# An antibody Fv against a bacterial XRE family transcriptional regulator

Our target was a bacterial XRE family transcriptional regulator: MPQSLHPLGSAIKKQREKLGLSQEKLAERCGFDRTYISMLERGRRNPSLLNLLKLAEGLETSVSVLTEVYNGTRTNQSRARSANTSRNSRA

Our starting antibody Fv was: VH: EVKLVESGGDLVKPGGSLKLSCAASGFTFSDYSMSWVRQTPDKRLEWVATIAHLFGLKYYPDSVKGRFTISRDNAKNTLYLQMSSLKSEDTAMYYCARNEGYFSGYFAYWGQGTTVTVSS VL: DIELTQSPSSLTVTAGEKVTMSCKSSQSLYHDYLKENLLTWYQQKPGQPPKLLIYWASTRASGVPDRFTGSGSGRDFTLTISSVQAEDLAVYYCQNDRIFLTTFGAGTKLELK

Residues are numbered sequentially along each chain, not by an antibody scheme. Every structure and outcome here was predicted, and none was tested at the bench.

Let's begin with the site. The target's helices offered a hydrophobic patch at Leu50 and Leu53, covered by heavy Phe55, along with charged residues such as Lys18, Arg29 and Glu57. A target loop, Glu60 to Ser62, met CDR-H3, CDR-L1 and CDR-L3. Each step was compared with the baseline, meaning the best design up to that point.

## CDR-L3 and CDR-H3 at the target loop

Step 1 changed light arginine 98 to asparagine. On this prediction, the substitution would make binding stronger, and it entered the baseline. A salt bridge with target Glu60 became a hydrogen bond, while light Phe100 lost contact with target Gly58. Why might giving up a charge pair help? Perhaps a short amide cost less to hold in place than a long, flexible arginine.

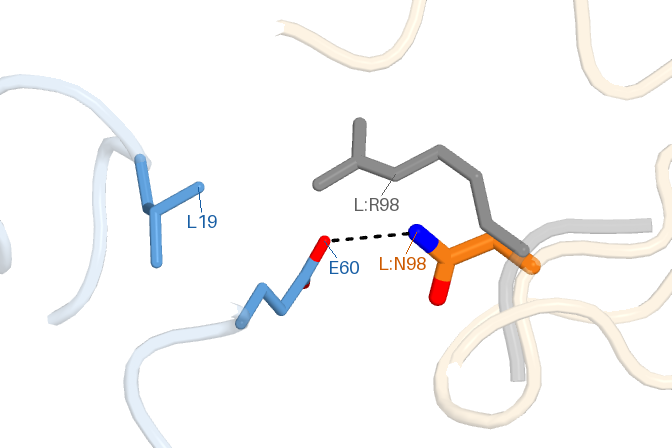
Light arginine 98 (gray) to asparagine (orange), with target Leu19 and Glu60 in blue. Throughout, dashed lines are the polar contacts of just the one model drawn; a bond that most other predictions lack is treated as absent in the text.

Step 2 took heavy phenylalanine 103 to leucine. The change helped predicted binding and was kept. Leucine still lay against target Glu57 and Glu60 but let go of Thr61, whose backbone gained a hydrogen bond from heavy Tyr102. Light Phe100 also settled against target Glu57 and Gly58. The smaller side chain may have let its neighbours fit better.

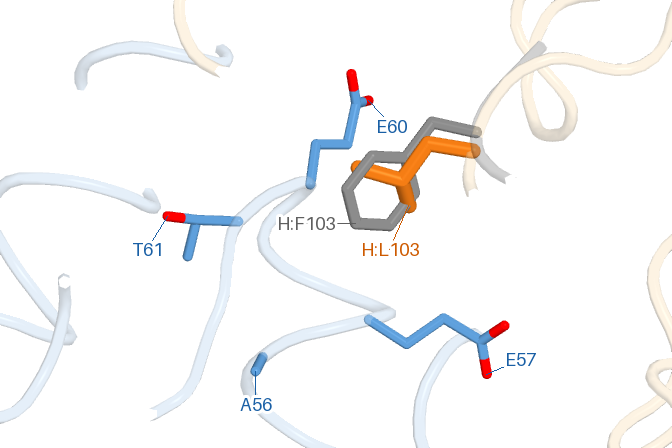
Heavy phenylalanine 103 to leucine, with target Ala56, Glu57, Glu60 and Thr61.

## Around the contact surface

Step 3 paired heavy phenylalanine 107 to leucine with light isoleucine 99 to proline. Following these substitutions, modelled binding was reduced, and neither was kept. Neither position had a stable target contact before or after, and heavy Leu103 even gained one with target Thr61, so the contacts did not explain the loss. Altered support for CDR-H3 or CDR-L3 was one possibility.

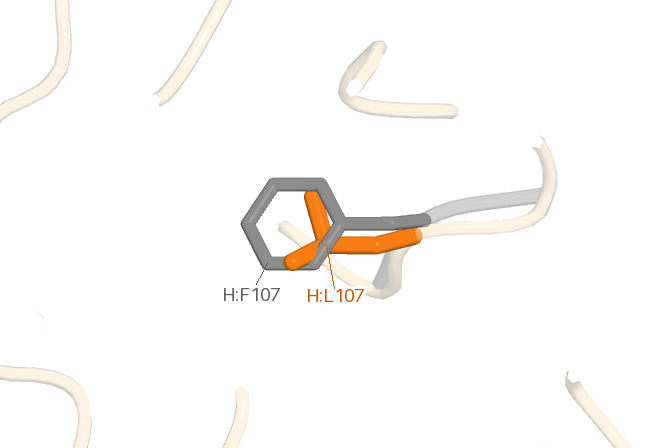
Heavy phenylalanine 107 to leucine, with no target residue near enough to draw.

Step 4 changed light threonine 59 to asparagine, in CDR-L2. Per the model, this probably left recognition of the target intact, and the baseline stood. Neither residue engaged the target steadily. Elsewhere, heavy Leu57 slipped off target Lys54 at no evident cost.

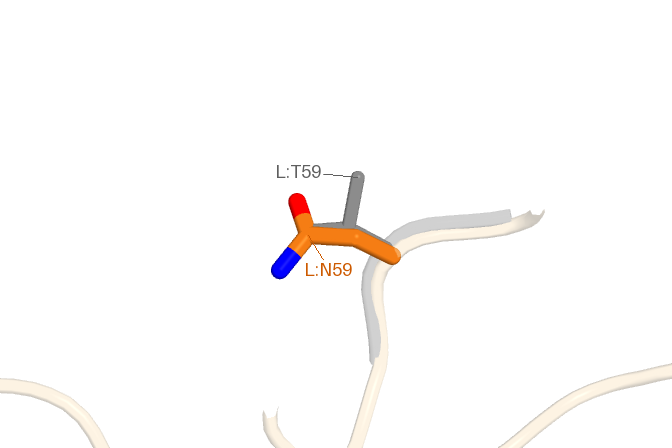
Light threonine 59 to asparagine, with no target residue within drawing range.

## Facing target Glu60 and Cys30

Step 5 turned light asparagine 98 to histidine. This was predicted to make binding weaker, so asparagine stayed. Where the amide had hydrogen-bonded to target Glu60, histidine only grazed it. Histidine can donate a hydrogen bond too, but its bulkier ring presumably put the donor out of position.

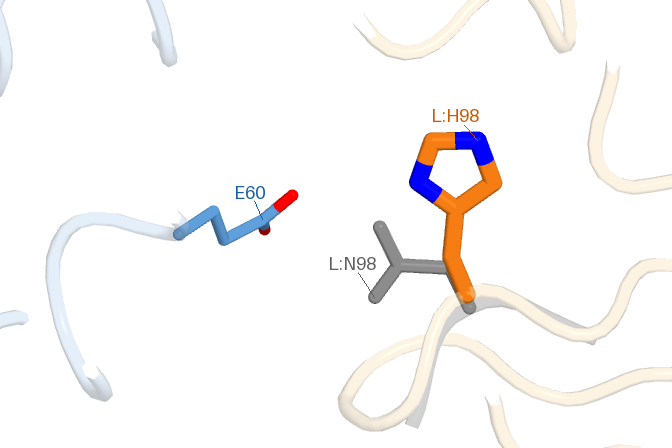
Light asparagine 98 to histidine, with target Glu60.

Step 6 took heavy leucine 57 to methionine, in CDR-H2. The change was neutral for computed binding and was not adopted. Leucine had rested on target Cys30 and Lys54, whereas methionine kept only Cys30. Either hydrophobic side chain seemed adequate there.

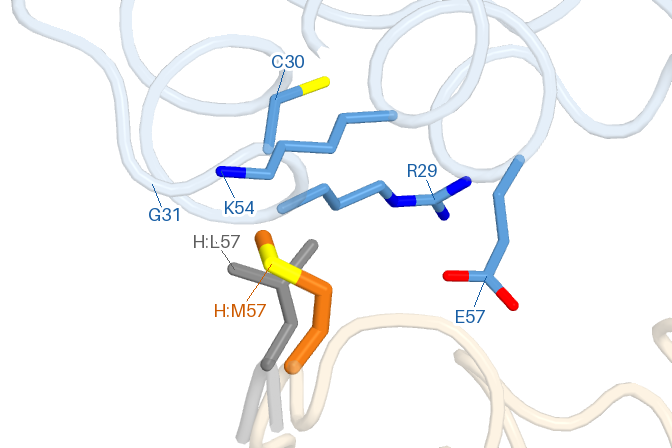
Heavy leucine 57 to methionine, with target Arg29, Cys30, Gly31, Lys54 and Glu57.

## CDR-L1 and its partners across the site

Step 7 combined light tyrosine 33 to leucine with light asparagine 98 to aspartate. Afterwards, predicted binding was greatly reduced, and the pair was dropped. Leucine retained tyrosine's contacts with target Thr61 and Ser62 but missed Val65. Aspartate replaced the hydrogen bond to target Glu60 with a nearby negative charge. Light His31 also lost its bond to that glutamate, and heavy Leu57 left target Lys54. Repulsion and poorer packing could both have contributed.

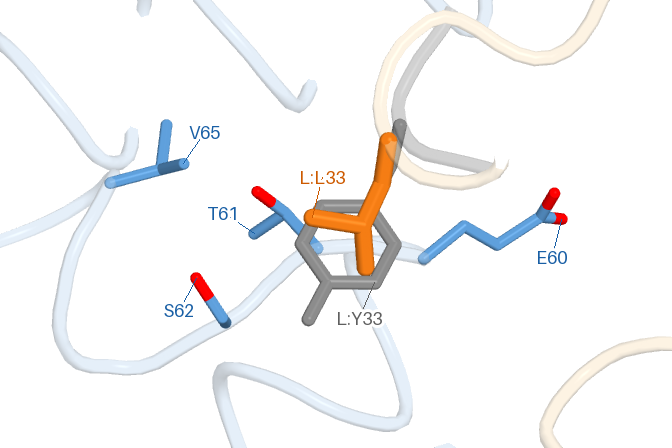
Light tyrosine 33 to leucine, with target Glu60, Thr61, Ser62 and Val65.

Step 8 changed light tyrosine 33 to arginine and light phenylalanine 100 to tryptophan. According to the model, these probably impaired recognition severely, and the baseline held. The tyrosine had covered target Thr61, Ser62 and Val65, and the phenylalanine had spanned target Arg29, Glu57, Gly58 and Glu60. The variant could not be placed reliably, so any role for the added charge or bulk remained a guess.

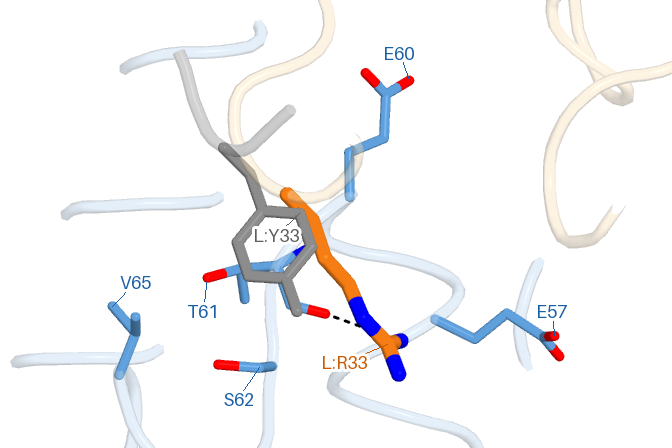
Light tyrosine 33 to arginine, with target Glu57, Glu60, Thr61, Ser62 and Val65.

Step 9 took heavy tyrosine 102 to lysine and light aspartate 32 to glutamate. On this prediction, binding would be little different, and neither was carried forward. Glutamate preserved the salt bridge with target Lys18. Lysine gave up tyrosine's packing on target Glu57 and its bond to the Thr61 backbone, merely brushing target Glu57 and Ser89. The antibody also shifted on the target, which may have offset those losses.

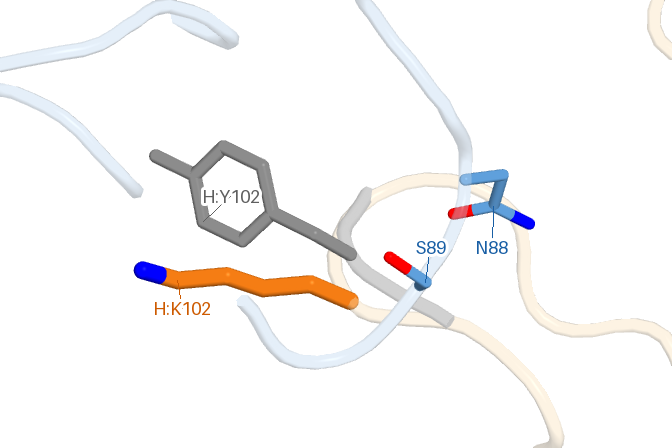
Heavy tyrosine 102 to lysine, with the old binder laid onto the new pose beside target Asn88 and Ser89.

Step 10 paired heavy phenylalanine 55 to glutamine with light histidine 31 to tyrosine. The change hurt predicted binding badly and was discarded. The phenylalanine had lain across target Leu50, Leu53 and Lys54, while the histidine had packed against and hydrogen-bonded to target Glu60. No dependable arrangement emerged for the variant. A polar amide might suit the leucines poorly, and tyrosine might crowd the glutamate, but the effects could not be separated.

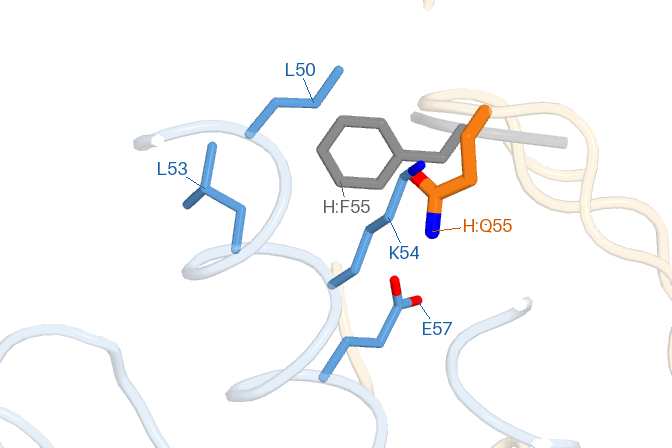
Heavy phenylalanine 55 to glutamine, with target Leu50, Leu53, Lys54 and Glu57.

## The heavy chain at target Arg29 and Glu57

Step 11 changed heavy tyrosine 59 to histidine and light aspartate 97 to serine. Following these substitutions, computed binding was enhanced, and both joined the baseline. Histidine, in CDR-H2, leaned on target Arg29 as tyrosine had, and light position 97, in CDR-L3, made no lasting target contact either way. The contacts offered no reason for the gain.

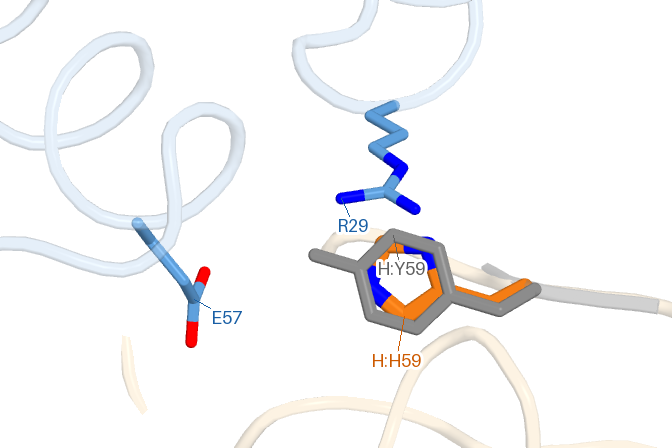
Heavy tyrosine 59 to histidine, with target Arg29 and Glu57.

Step 12 returned heavy leucine 103 to phenylalanine. Per the model, this probably impaired recognition, so leucine remained. The ring added target Thr61 to the contacts with Glu57 and Glu60, but heavy Tyr102 lost its backbone hydrogen bond. Heavy Phe55 also left target Leu50, and heavy Leu57 left target Lys54. This mirrored step 2: the larger residue apparently gained contact at the expense of others.

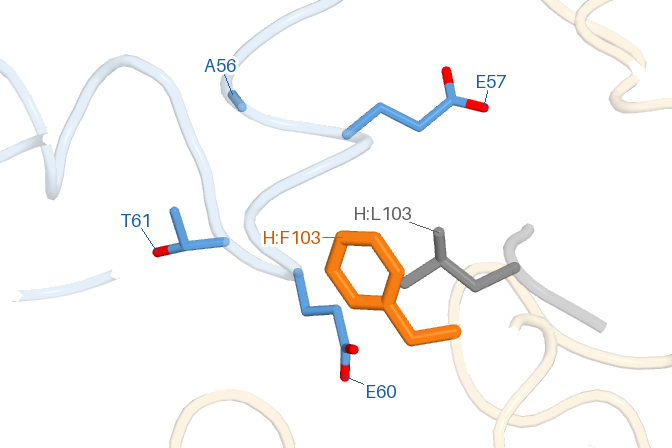
Heavy leucine 103 to phenylalanine, with target Ala56, Glu57, Glu60 and Thr61.

## CDR-H3 and CDR-L1 along the target loop

Step 13 combined heavy leucine 103 to valine with light histidine 31 to phenylalanine. Together they were expected to make binding far weaker, and were set aside. Both original residues had touched target Glu60, with leucine also reaching Glu57, but the variant's placement was too uncertain to interpret. Phenylalanine lacks histidine's hydrogen-bonding groups, and valine has less reach than leucine. Either could have mattered.

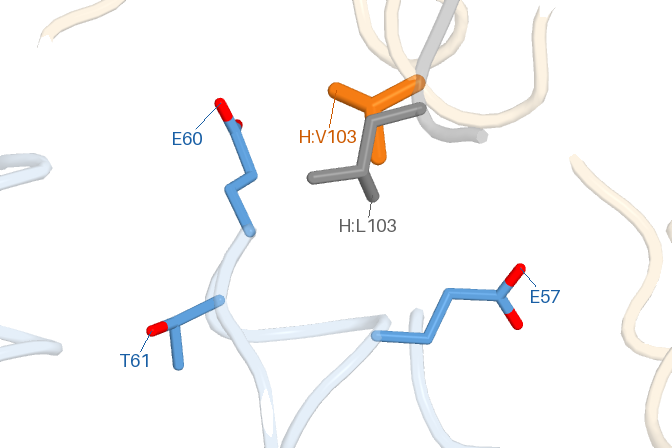
Heavy leucine 103 to valine, with the variant laid onto the earlier pose beside target Glu57, Glu60 and Thr61.

Step 14 took light aspartate 32 to tryptophan and light tyrosine 33 to leucine. The change hurt modelled binding greatly, and the baseline stood. Tryptophan traded the salt bridge with target Lys18 for packing against target Gln15, Thr61 and Val65. Leucine held target Thr61 but lost Ser62 and Val65. A new ring next door apparently could not replace the charge pair and the tyrosine together.

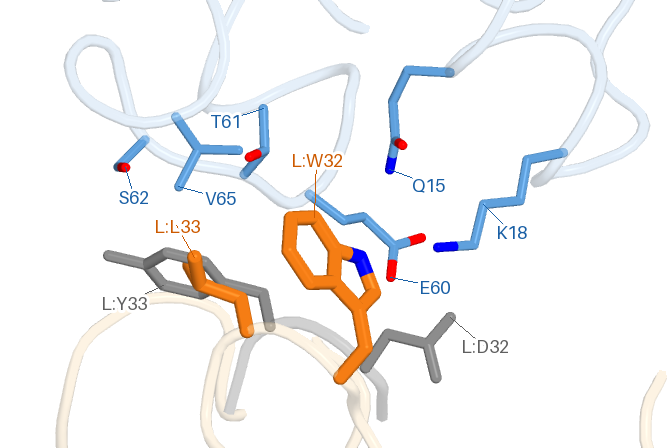
Light aspartate 32 to tryptophan and tyrosine 33 to leucine, with target Gln15, Lys18, Glu60, Thr61, Ser62 and Val65.

## CDR-H2 and the target helices

Step 15 changed heavy histidine 59 to tyrosine and heavy leucine 103 to phenylalanine. Following these reversions, predicted binding was sharply reduced, and neither was kept. Tyrosine still met target Arg29, and phenylalanine again added target Thr61. But the antibody shifted, heavy Tyr102 lost its hold on target Glu57 and the Thr61 backbone, and heavy Leu57 left target Lys54. The drop exceeded that in step 12, suggesting that histidine mattered, at least alongside heavy Phe103.

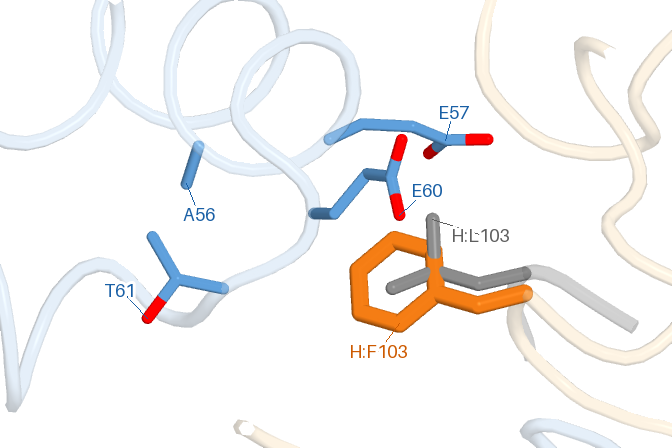
Heavy leucine 103 to phenylalanine, with the old binder laid onto the new pose beside target Ala56, Glu57, Glu60 and Thr61.

Step 16 paired heavy alanine 52 to glycine with light threonine 59 to asparagine. In the model, these probably enhanced recognition, and both entered the baseline. Alanine had only skimmed target Glu57, and neither new residue contacted the target steadily. The light substitution had been neutral on an earlier baseline, which pointed tentatively to glycine, perhaps through extra room or backbone freedom. Glycine was not tried alone, however.

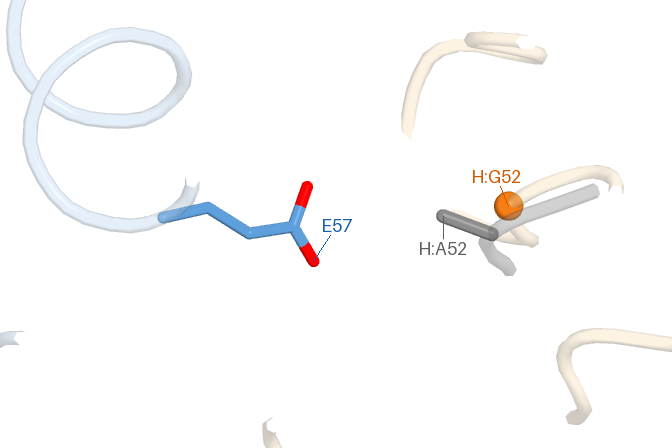
Heavy alanine 52 to glycine, with target Glu57.

Step 17 changed heavy histidine 59 to arginine and light asparagine 98 to serine. On this prediction, they would make binding weaker, so the baseline held. Arginine abandoned target Arg29, possibly through charge repulsion, and scarcely reached target Glu57. Serine, perhaps too short, lost the hydrogen bond to target Glu60. Heavy Leu57 and Lys65 also lost their packing on target Lys54 and Glu28 respectively, and heavy Asp62 its salt bridge with target Lys25.

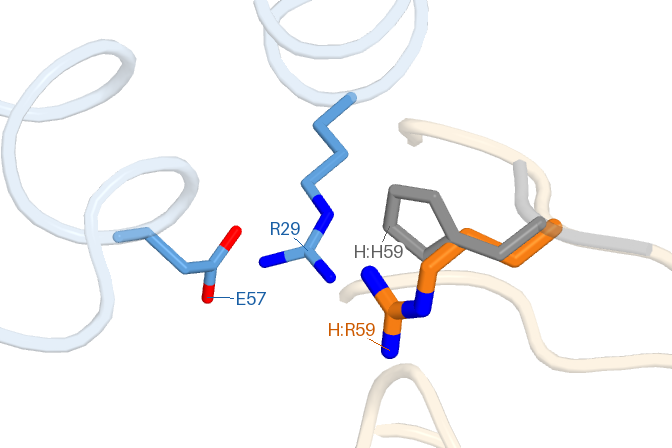
Heavy histidine 59 to arginine, with target Arg29 and Glu57.

## The whole interface

The best design came from step 16 and was predicted to bind far better than the start. It carried heavy Gly52, His59 and Leu103, with light Asn59, Ser97 and Asn98.

Its sequence was: VH: EVKLVESGGDLVKPGGSLKLSCAASGFTFSDYSMSWVRQTPDKRLEWVATIGHLFGLKHYPDSVKGRFTISRDNAKNTLYLQMSSLKSEDTAMYYCARNEGYLSGYFAYWGQGTTVTVSS VL: DIELTQSPSSLTVTAGEKVTMSCKSSQSLYHDYLKENLLTWYQQKPGQPPKLLIYWASNRASGVPDRFTGSGSGRDFTLTISSVQAEDLAVYYCQNSNIFLTTFGAGTKLELK

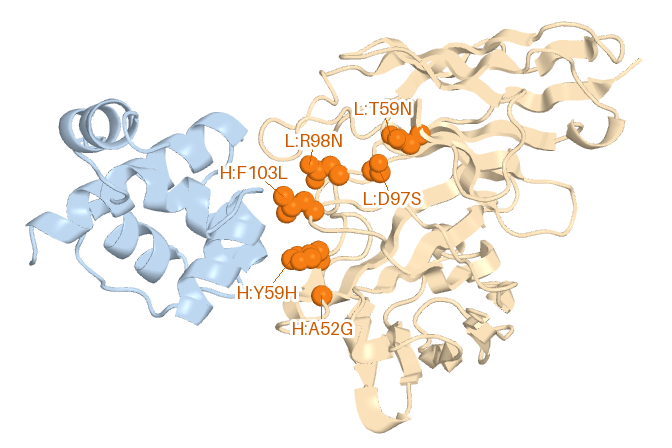
The final complex, with the target pale blue, the binder pale orange and side chains that differ from the start as orange spheres.

So what did this target want? Around target Glu60, the predictions favored hydrogen bonds from light His31 and Asn98, with packing from light Phe100 and heavy Leu103. The clearest preferences came from single substitutions: asparagine over arginine or histidine at light 98, and leucine over phenylalanine at heavy 103.

Further out, the favored design placed aromatic rings at heavy 55 and light 33, a hydrophobic side chain at heavy 57, and histidine at heavy 59. An acid at light 32 met target Lys18, while heavy framework Asp62 and Lys65 paired with target Lys25 and Glu28. Most of these roles rested on contacts or paired substitutions, so they were less certain.

The predictions argued against a negative charge beside target Glu60, extra bulk at heavy 103, and replacing light His31 or Tyr33. Every pair that removed either of those two residues was predicted to bind far more weakly.